# Editing a minibinder against a TlpA family protein disulfide reductase

The target is a TlpA family protein disulfide reductase from an Acidobacteriaceae bacterium.

Target sequence: MKKTISAFAVTALSTACLFAADATAVRKAPELAFTIPGEGQKLLSQYRGKVVALEFIFTTCPHCQAASKVMTKFQEEFGARGLQVIDVAVNENADLLVENFAKDFQVNFPVGWTPKEQMVAFMGFSSARFVVPQLVLIDRKGMIHYQTPALEDENWDKLMKEDAIREHIEELLSENNSASRHASGSTRIASAKKPS

Starting binder sequence: PVPDMSEWRYVYVPPDEPELQEEGRRYTREFFRDYFRRLRRSGLSRREKRRLRRLARARQRYLRRSPTVHAVAGGRFLR

Co-folded model of the target and the binder:
Amino acid sequence: MKKTISAFAVTALSTACLFAADATAVRKAPELAFTIPGEGQKLLSQYRGKVVALEFIFTTCPHCQAASKVMTKFQEEFGARGLQVIDVAVNENADLLVENFAKDFQVNFPVGWTPKEQMVAFMGFSSARFVVPQLVLIDRKGMIHYQTPALEDENWDKLMKEDAIREHIEELLSENNSASRHASGSTRIASAKKPS
Amino acid sequence: PVPDMSEWRYVYVPPDEPELQEEGRRYTREFFRDYFRRLRRSGLSRREKRRLRRLARARQRYLRRSPTVHAVAGGRFLR
């Protein structure tokens, strides 16, 4: 009898709960264009092969300034292992302000700008209300594993703790040896089940 | 104890949400009133109080000129 099928129905109910969490946790990063003064337009896809810590900021926001100092420490610590931190400013007049922001806070990673509408679309926010800073952690294949919600809540607070960010960066750096085989591994798992 | 300015976050509220815009202005006004009161009561030197007051007033001016942006700390504005 299909008691395992009934467990599948229960699993489907449990999967609905887990699916909601999974649907918000891992997804392909959309393309993002941003401009770095003196370097021109960059595309997020140009950083494939690196673990990307992408931060959306207002240059004028005190916590964004403090978070960028923490990210400078991470870039120094993890850069040789394949971390790339990127700040993208989305505040009014960011195009005029990001160069001084990078100097004033002595950041050691790219600081660019893009219109805030591009950030809202990239993050998949359903509302144009949002807090800054926002953080997105992206693996070497361009898959988003972690992102902050639009507004402050316990999930925003948990992800933005320095120790949590460090742990997630280390996790993503460790998963990269099989990046090219990751999709093939999923296919092989499915193929192995099929021969049975 | 004087709140640490490095913990100040900003929230963007679209211009077509006037009730939240007014709530944000009220919260920002109360936020700075509380900050300046704590700064006056602190045991910091007169020179340090003047420095922090100048920094806080610069941020206050920015927020007054940026009607879609509001200061928050610990998410109180939107909770």
């Amino acid at each position: 009898m299909k008691k395992t099928i009934s467990a599948f129905a229960v699993t489907a109910l449990s999967t609905a709960c887990l699916f909601a969490a999974d649907a918000t946790a891992v997804r392909k990063a959309p393309e993002l264009a941003f401009t770095i003064p003196g370097e021109g337009q960059k595309l997020l896809s140009q950083y494939r092969g690196k673990v990307v810590a992408l931060e959306f900021i207002f240059t004028t926001c005190p916590h964004c300034q403090a978070a960028s100092k923490v990210m400078t420490k991470f870039q120094e610590e993890f850069g040789a292992r394949g971390l790339q931190v990127i700040d993208v400013a989305v505040n009014e007049n960011a195009d005029l302000l990001v160069e001084n922001f990078a100097k004033d806070f002595q950041v050691n990673f790219p600081v660019g700008w893009t219109p805030k509408e591009q950030m809202v679309a990239f993050m998949g926010f359903s509302s144009a209300r949002f807090v800054v800073p926002q953080l997105v952690l992206i693996d070497r294949k361009g898959m988003i594993h972690y992102q902050t919600p639009a507004l402050e809540d316990e999930n925003w607070d948990k992800l933005m703790k320095e120790d949590a960010i460090r742990e997630h960066i280390e996790e993503l750096l460790s998963e990269n040896n099989s990046a090219s085989r990751h999709a093939s591994g999923s296919t092989r798992i499915a193929s192995a089940k099929k021969p049975s | 104890p004087v709140p640490d300015m490095s913990e100040w976050r900003y929230v963007y509220v679209p211009p077509d949400e006037p009730e939240l815009q007014e709530e944000g202005r009220r919260y920002t006004r109360e936020f700075f009133r509380d900050y300046f009161r704590r700064l006056r009561r602190s045991g910091l030197s007169r020179r340090e109080k003047r420095r922090l007051r100048r920094l806080a007033r610069a941020r206050q001016r920015y927020l007054r000129r940026s009607p879609t942006v509001h200061a928050v700390a610990g998410g109180r504005f939107l909770r």

All structures and binding changes described here are computational predictions, not experimental observations.

## The second helix and the outer loops

The first design changes the binder's Tyr62 to Phe, which is predicted to be harmful. In the binder's second helix, Tyr62 both rests against the target's Thr60 and hydrogen-bonds to it. Phe keeps the ring contact but lacks the hydroxyl, so the missing hydrogen bond is the likely cost. The starting sequence remains the baseline, the best design so far, on which each edit is made.

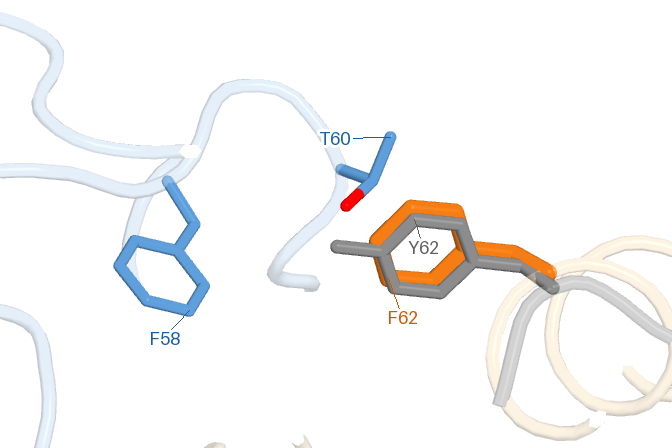
Tyr62 to Phe beside the target's Phe58 and Thr60, with the old side chain in gray, the new one in orange and target residues in blue. Here and below, any dashes link polar atoms that lie close in one sampled model; the text follows the consensus of the predictions, so the two can differ.

With Met5 to Tyr and Glu17 to Asp, both in binder loops, computed binding goes down sharply. Met5 only grazes the target's Pro62, while Glu17 forms a salt bridge with the target's Arg129. The shorter Asp might not reach as well, but the variant has no reliable modelled pose, and neither edit can be singled out.

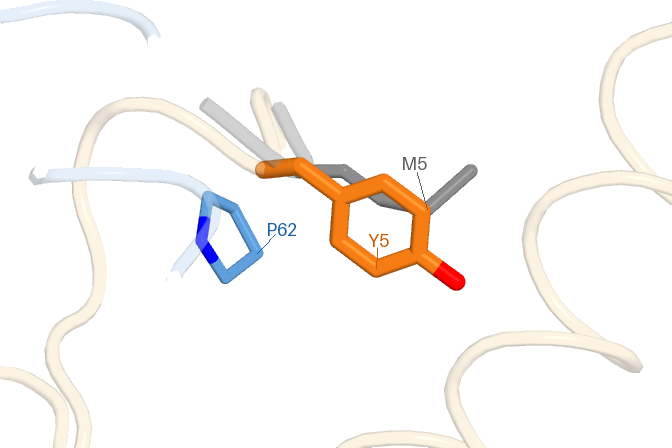
Met5 to Tyr near the target's Pro62.

Combining Glu7 to Asn, Arg59 to Ser, Val69 to Asp and Gly75 to Asn is computed to be unfavorable. Position 7 stays marginal, but the small Ser59 loses Arg's contact with the target's Pro62, and Asp69 puts a charge against the target's nonpolar Phe58. Asn75 gives up Gly's backbone hydrogen bond to the target's Glu152. Any of these could contribute.

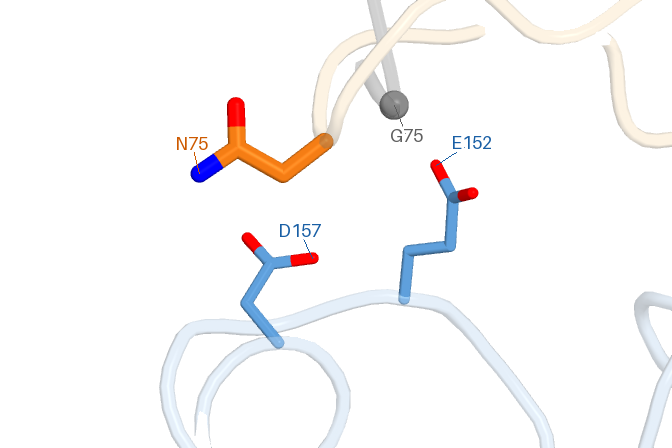
Gly75 to Asn near the target's Glu152 and Asp157.

## The first strand and its surroundings

Arg9 to Leu with Tyr10 to Ser is predicted to be very harmful, and no dependable pose emerges. In the baseline's first strand, Arg9 forms salt bridges with the target's Glu152 and Asp157. Tyr10 lies against the target's Phe58, Thr60, Cys61 and Pro62, and its backbone pairs with the target's Val132. Removing a complementary charge and a large ring together plausibly undermines the strand's hold.

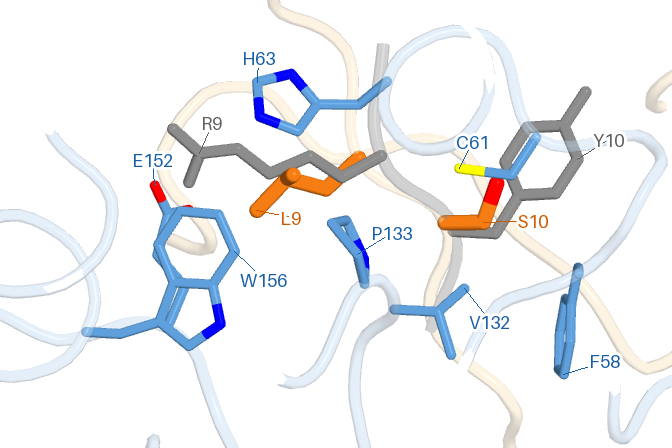
Arg9 to Leu and Tyr10 to Ser among target residues including Phe58, Cys61, His63, Val132 and Glu152.

Tyr12 to Phe is predicted to be harmless, with no clear gain, so the baseline keeps Tyr. Either ring sits against the target's Lys116 and Phe130, and the backbone hydrogen bond to the latter survives. Unlike the hydroxyl at binder position 62, this one appears dispensable.

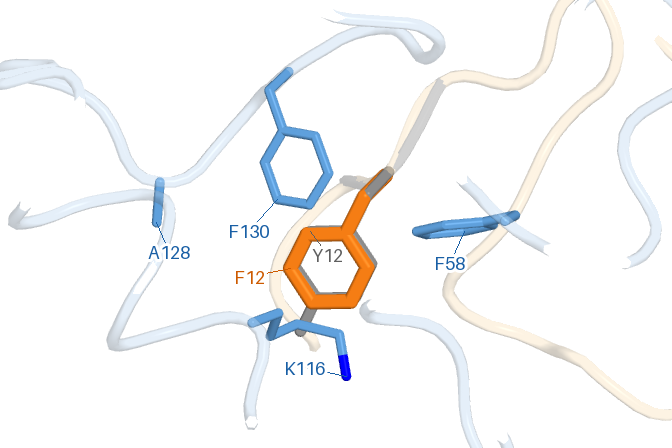
Tyr12 to Phe beside the target's Phe58, Lys116, Ala128 and Phe130.

Computed binding goes down steeply for Arg59 to Tyr, Gln60 to Glu, Val69 to Ile and Ala73 to Pro together. Tyr59 keeps the contact with the target's Pro62 and also reaches its Thr60 and Gln65, while Ile69 still meets the target's Phe58. Binder positions 60 and 73 stay clear of the target, but Ser6 loses its hydrogen bond to the target's His63. Proline lacks a backbone amide hydrogen and may disturb the binder's second strand, though this design cannot establish that.

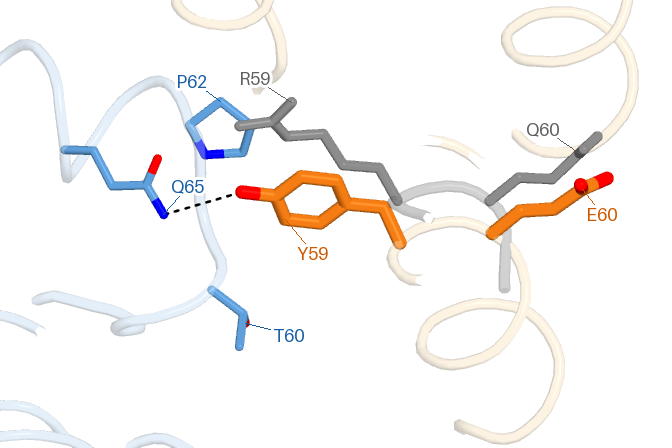
Arg59 to Tyr and Gln60 to Glu near the target's Thr60, Pro62 and Gln65.

Near the binder's C terminus, Leu78 to Glu is computed to be unfavorable. Leu makes a hydrophobic contact with the target's Leu151, which Glu only skims. A carboxylate probably suits that nonpolar neighbor poorly, especially with the target's Glu152 nearby. The binder's Ser6 and Glu17 also lose their contacts.

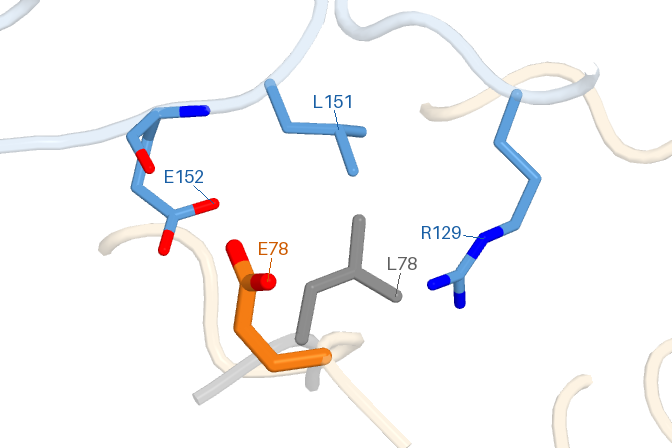
Leu78 to Glu near the target's Arg129, Leu151 and Glu152.

Pro3 to Asp with Pro14 to Ala is predicted to be helpful, and this design becomes the baseline. Position 3 has no lasting target contact either way. In the loop after the first strand, Pro14 rests against the target's Ala128 and Arg129, whereas Ala14 touches Ala128 and forms a backbone hydrogen bond with it. Ala has the amide hydrogen that Pro lacks, which may extend the strand pairing. The gain comes even though the binder's Glu17 trades its salt bridge for contact with the target's Ala128.

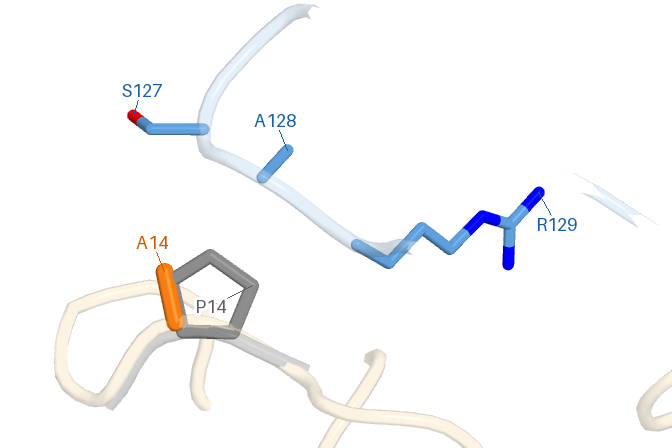
Pro14 to Ala beside the target's Ser127, Ala128 and Arg129.

The set Arg9 to Glu, Ala14 to Leu, Arg59 to Gln and Arg76 to Lys is computed to be strongly unfavorable, leaving no trustworthy pose. Glu9 would put negative charge where Arg pairs with the target's Glu152 and Asp157, making repulsion a reasonable suspect. However, the design also enlarges the residue beside the target's Ala128, replaces one touching its Pro62 and Gln65, and alters a marginal contact at binder position 76.

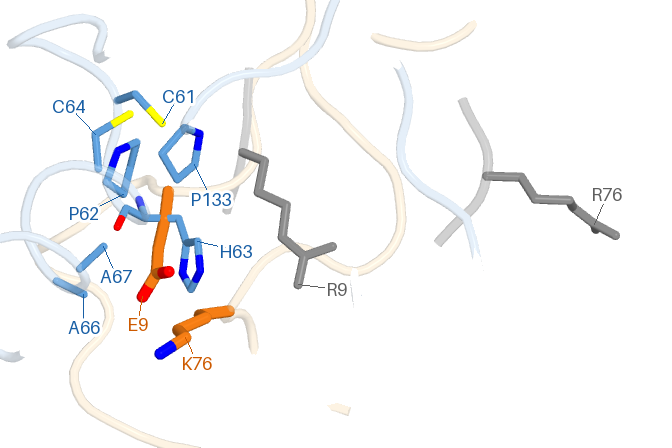
Arg9 to Glu and Arg76 to Lys, with the variant laid onto the earlier design's pose, and target residues including Cys61, Pro62 and His63.

Computed binding goes down with Tyr12 to His. His retains the contacts with the target's Lys116 and Phe130, including the backbone bond, but the binder's Tyr10 loses touch with the target's Phe58. Since Phe is tolerated here, the smaller, more polar His ring may simply fill the site less well.

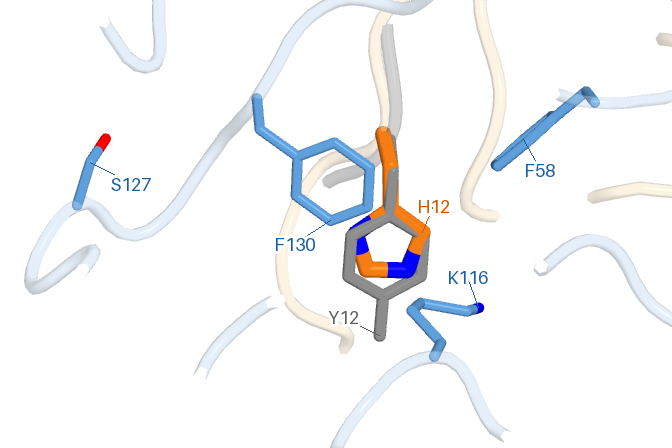
Tyr12 to His beside the target's Phe58, Lys116, Ser127 and Phe130.

## The binder's loops

Glu17 to Asn is predicted to be harmful. In this baseline Glu17 leans on the target's Ala128, while Asn makes no persistent contact. Shorter reach may be responsible, or the loss of negative charge near the target's Arg129.

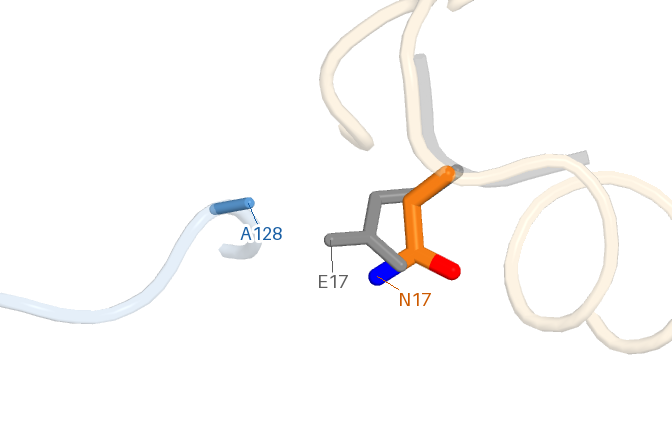
Glu17 to Asn near the target's Ala128.

With Met5 to Phe, computed binding goes up, and the edit joins the baseline. Both side chains only brush the target's Pro62 and His63, so the contacts do not explain the gain. Nor does it show that any aromatic ring will do, since the earlier Tyr5 is never tested alone.

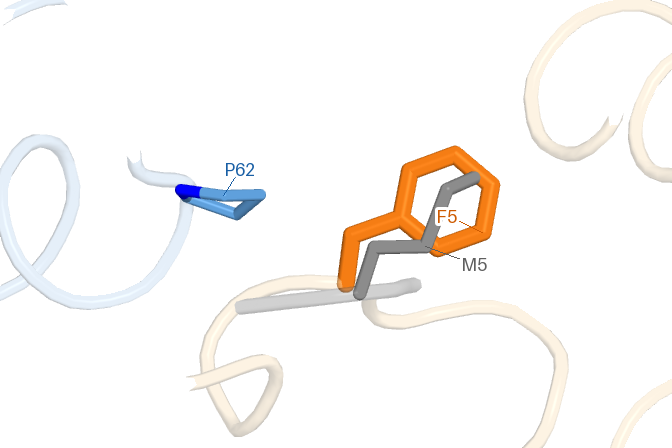
Met5 to Phe near the target's Pro62.

Gly74 to Arg is predicted to be very harmful. Gly has no stable target contact, and Arg adds a salt bridge to the target's Asp157. Yet the binder's Ser6 and Trp8 lose their backbone hydrogen bonds to the target's His63, and Arg9, though gaining a bond to that histidine, leaves the target's Trp156. In this setting, the new charge pair may come at the expense of the first strand's seating.

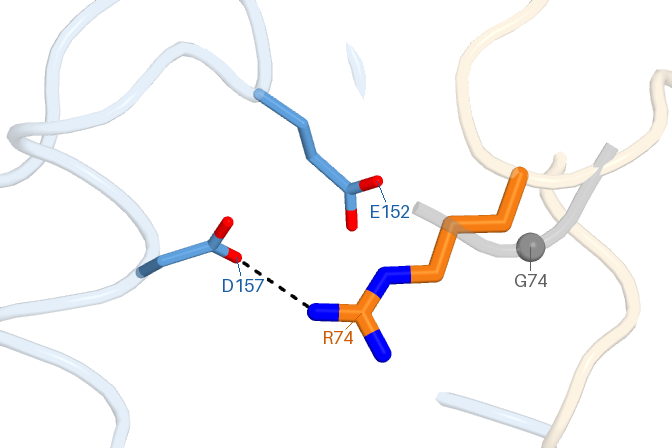
Gly74 to Arg near the target's Glu152 and Asp157.

The reversal Ala14 to Pro is computed to be unfavorable. Pro regains contact with the target's Arg129 but loses the backbone hydrogen bond to its Ala128, and the binder's Glu23 loses a salt bridge to that arginine. Because the binder's Asp3 stays in place, this isolates the benefit of Ala14 and supports the backbone explanation.

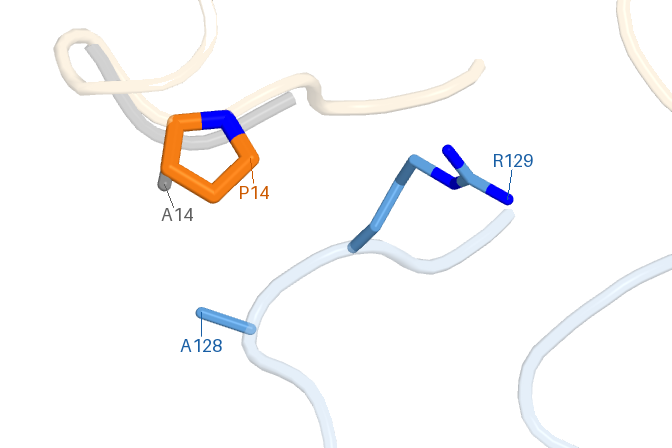
Ala14 to Pro beside the target's Ala128 and Arg129.

## The strands and helices together

Trp8 to Phe, Tyr10 to Arg, Leu20 to Gln and Glu23 to Tyr together send computed binding far down, with no credible pose. The original Trp8 and Tyr10 both contact the target's Pro62, while Leu20 and Glu23, in the first helix, give the target's Arg129 a nonpolar surface and an opposite charge. Both patches change at once, so their costs cannot be separated.

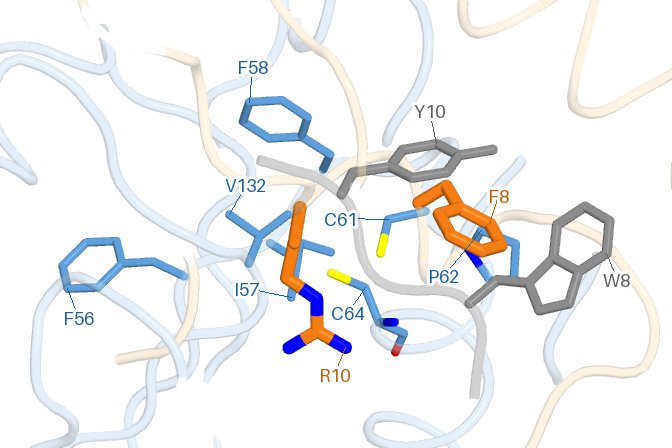
Tyr10 to Arg and Trp8 to Phe, with the variant laid onto the earlier design's pose, and target residues including Phe58, Cys61, Pro62 and Val132.

Tyr12 to Phe, Glu23 to Gln, Val72 to Pro and Phe77 to Asp are jointly predicted to be very harmful, again without a reliable pose. Phe12 alone is tolerated in an earlier baseline, which points toward the other edits. Gln23 cannot form the salt bridge to the target's Arg129, Pro72 may distort the second strand, and Asp77 replaces a ring touching the target's Glu152 with a like charge.

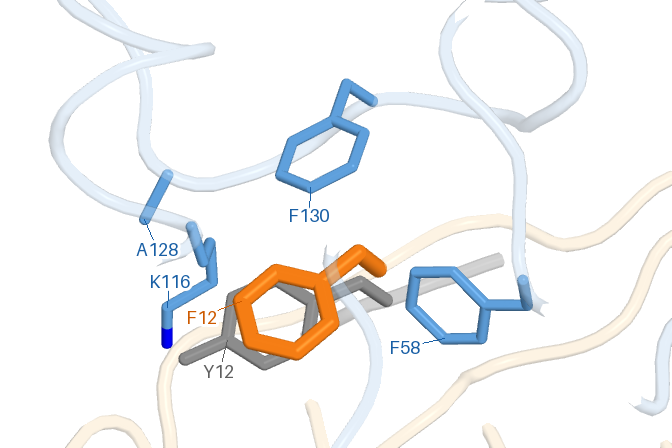
Tyr12 to Phe beside the target's Phe58, Lys116, Ala128 and Phe130.

Trp8 to Ile, Arg59 to Tyr, Gly74 to Arg and Arg76 to Phe are together computed to be favorable, and all enter the baseline. Ile8 and Tyr59 preserve contact with the target's Pro62, although position 8 loses its backbone bond to the target's His63. Arg74 only skirts the target's Glu152 and Asp157, and position 76 remains out of contact. The binder's Arg9 loses its salt bridge to the target's Asp157, but Phe77 gains the target's Val131 and Leu151, and Leu78 reaches its Asp153. This closer fit of the tail may explain the gain, which no single edit can claim. Arg74, costly alone, is evidently acceptable in this company.

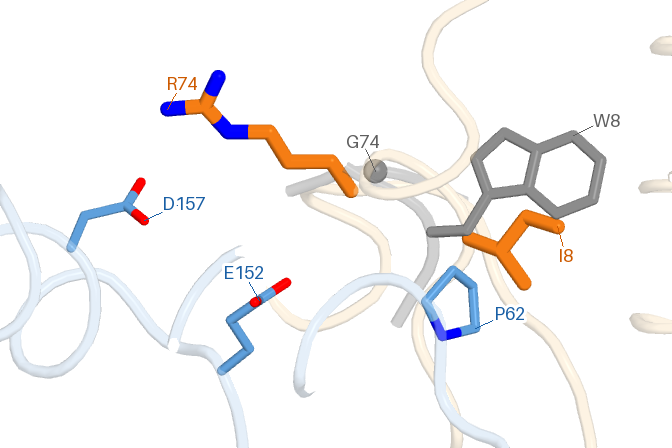
Trp8 to Ile and Gly74 to Arg near the target's Pro62, Glu152 and Asp157.

For Tyr10 to Gln, computed binding goes down sharply. Gln keeps the hydrogen bonds to the backbone of the target's Thr60 and Val132 and touches its Phe58 and Cys61, but no longer lies against its Thr60 and Pro62. Hydrogen bonds apparently cannot replace the ring's broad surface, a reading consistent with the designs carrying Ser or Arg here.

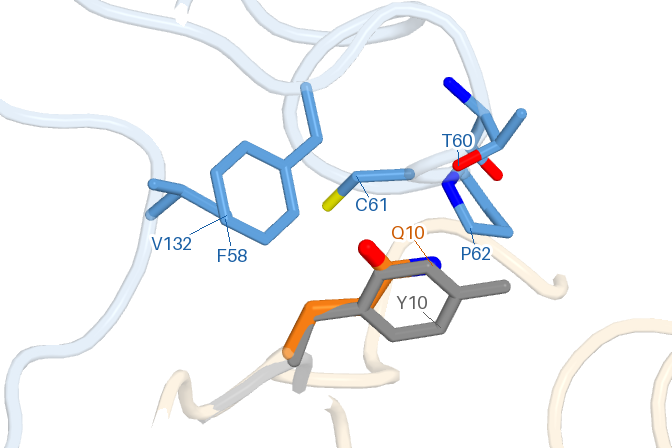
Tyr10 to Gln among the target's Phe58, Thr60, Cys61, Pro62 and Val132.

## The interface as a whole

The best design carries Pro3 to Asp, Met5 to Phe, Trp8 to Ile, Pro14 to Ala, Arg59 to Tyr, Gly74 to Arg and Arg76 to Phe. Its predicted binding is far better than the start's, and its interface is modelled with confidence.

Final binder sequence: PVDDFSEIRYVYVAPDEPELQEEGRRYTREFFRDYFRRLRRSGLSRREKRRLRRLARAYQRYLRRSPTVHAVARGFFLR

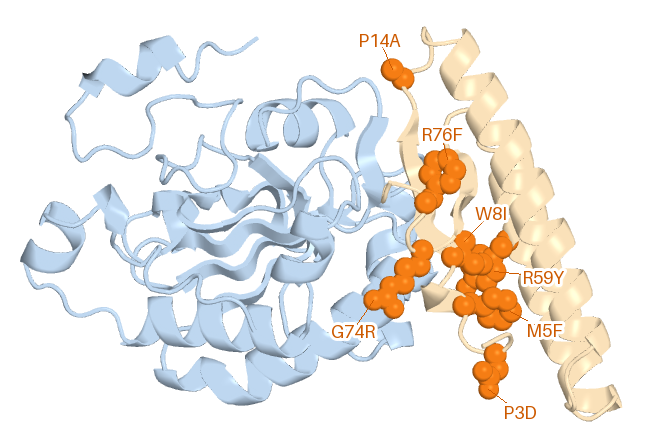
The final complex, with the target in pale blue, the binder in pale orange and side chains that differ from the start as orange spheres.

The predictions favor a binder strand that pairs with the target's Val132 and Phe130 and continues to its Ala128 through Ala at binder position 14. Along that strand, they favor Tyr at position 10 against the target's Thr60, Cys61 and Pro62, and Tyr or Phe at position 12. Arg9 facing the target's Glu152 also looks valuable, though it is never edited alone.

Around the strand, they favor the binder's Tyr62 for its hydrogen bond to the target's Thr60, the long, acidic Glu17, and Phe5 for reasons that remain unclear. Hydrophobic residues suit binder positions 77 and 78, near the target's Leu151, and Leu20 and Glu23 plausibly complement its Arg129.

They disfavor a small or polar replacement for the binder's Tyr10, His at position 12, Pro at 14 and Glu at 78. Proline in the second strand is suspect, and a new salt bridge is no guarantee of better predicted binding when neighboring backbone bonds are lost.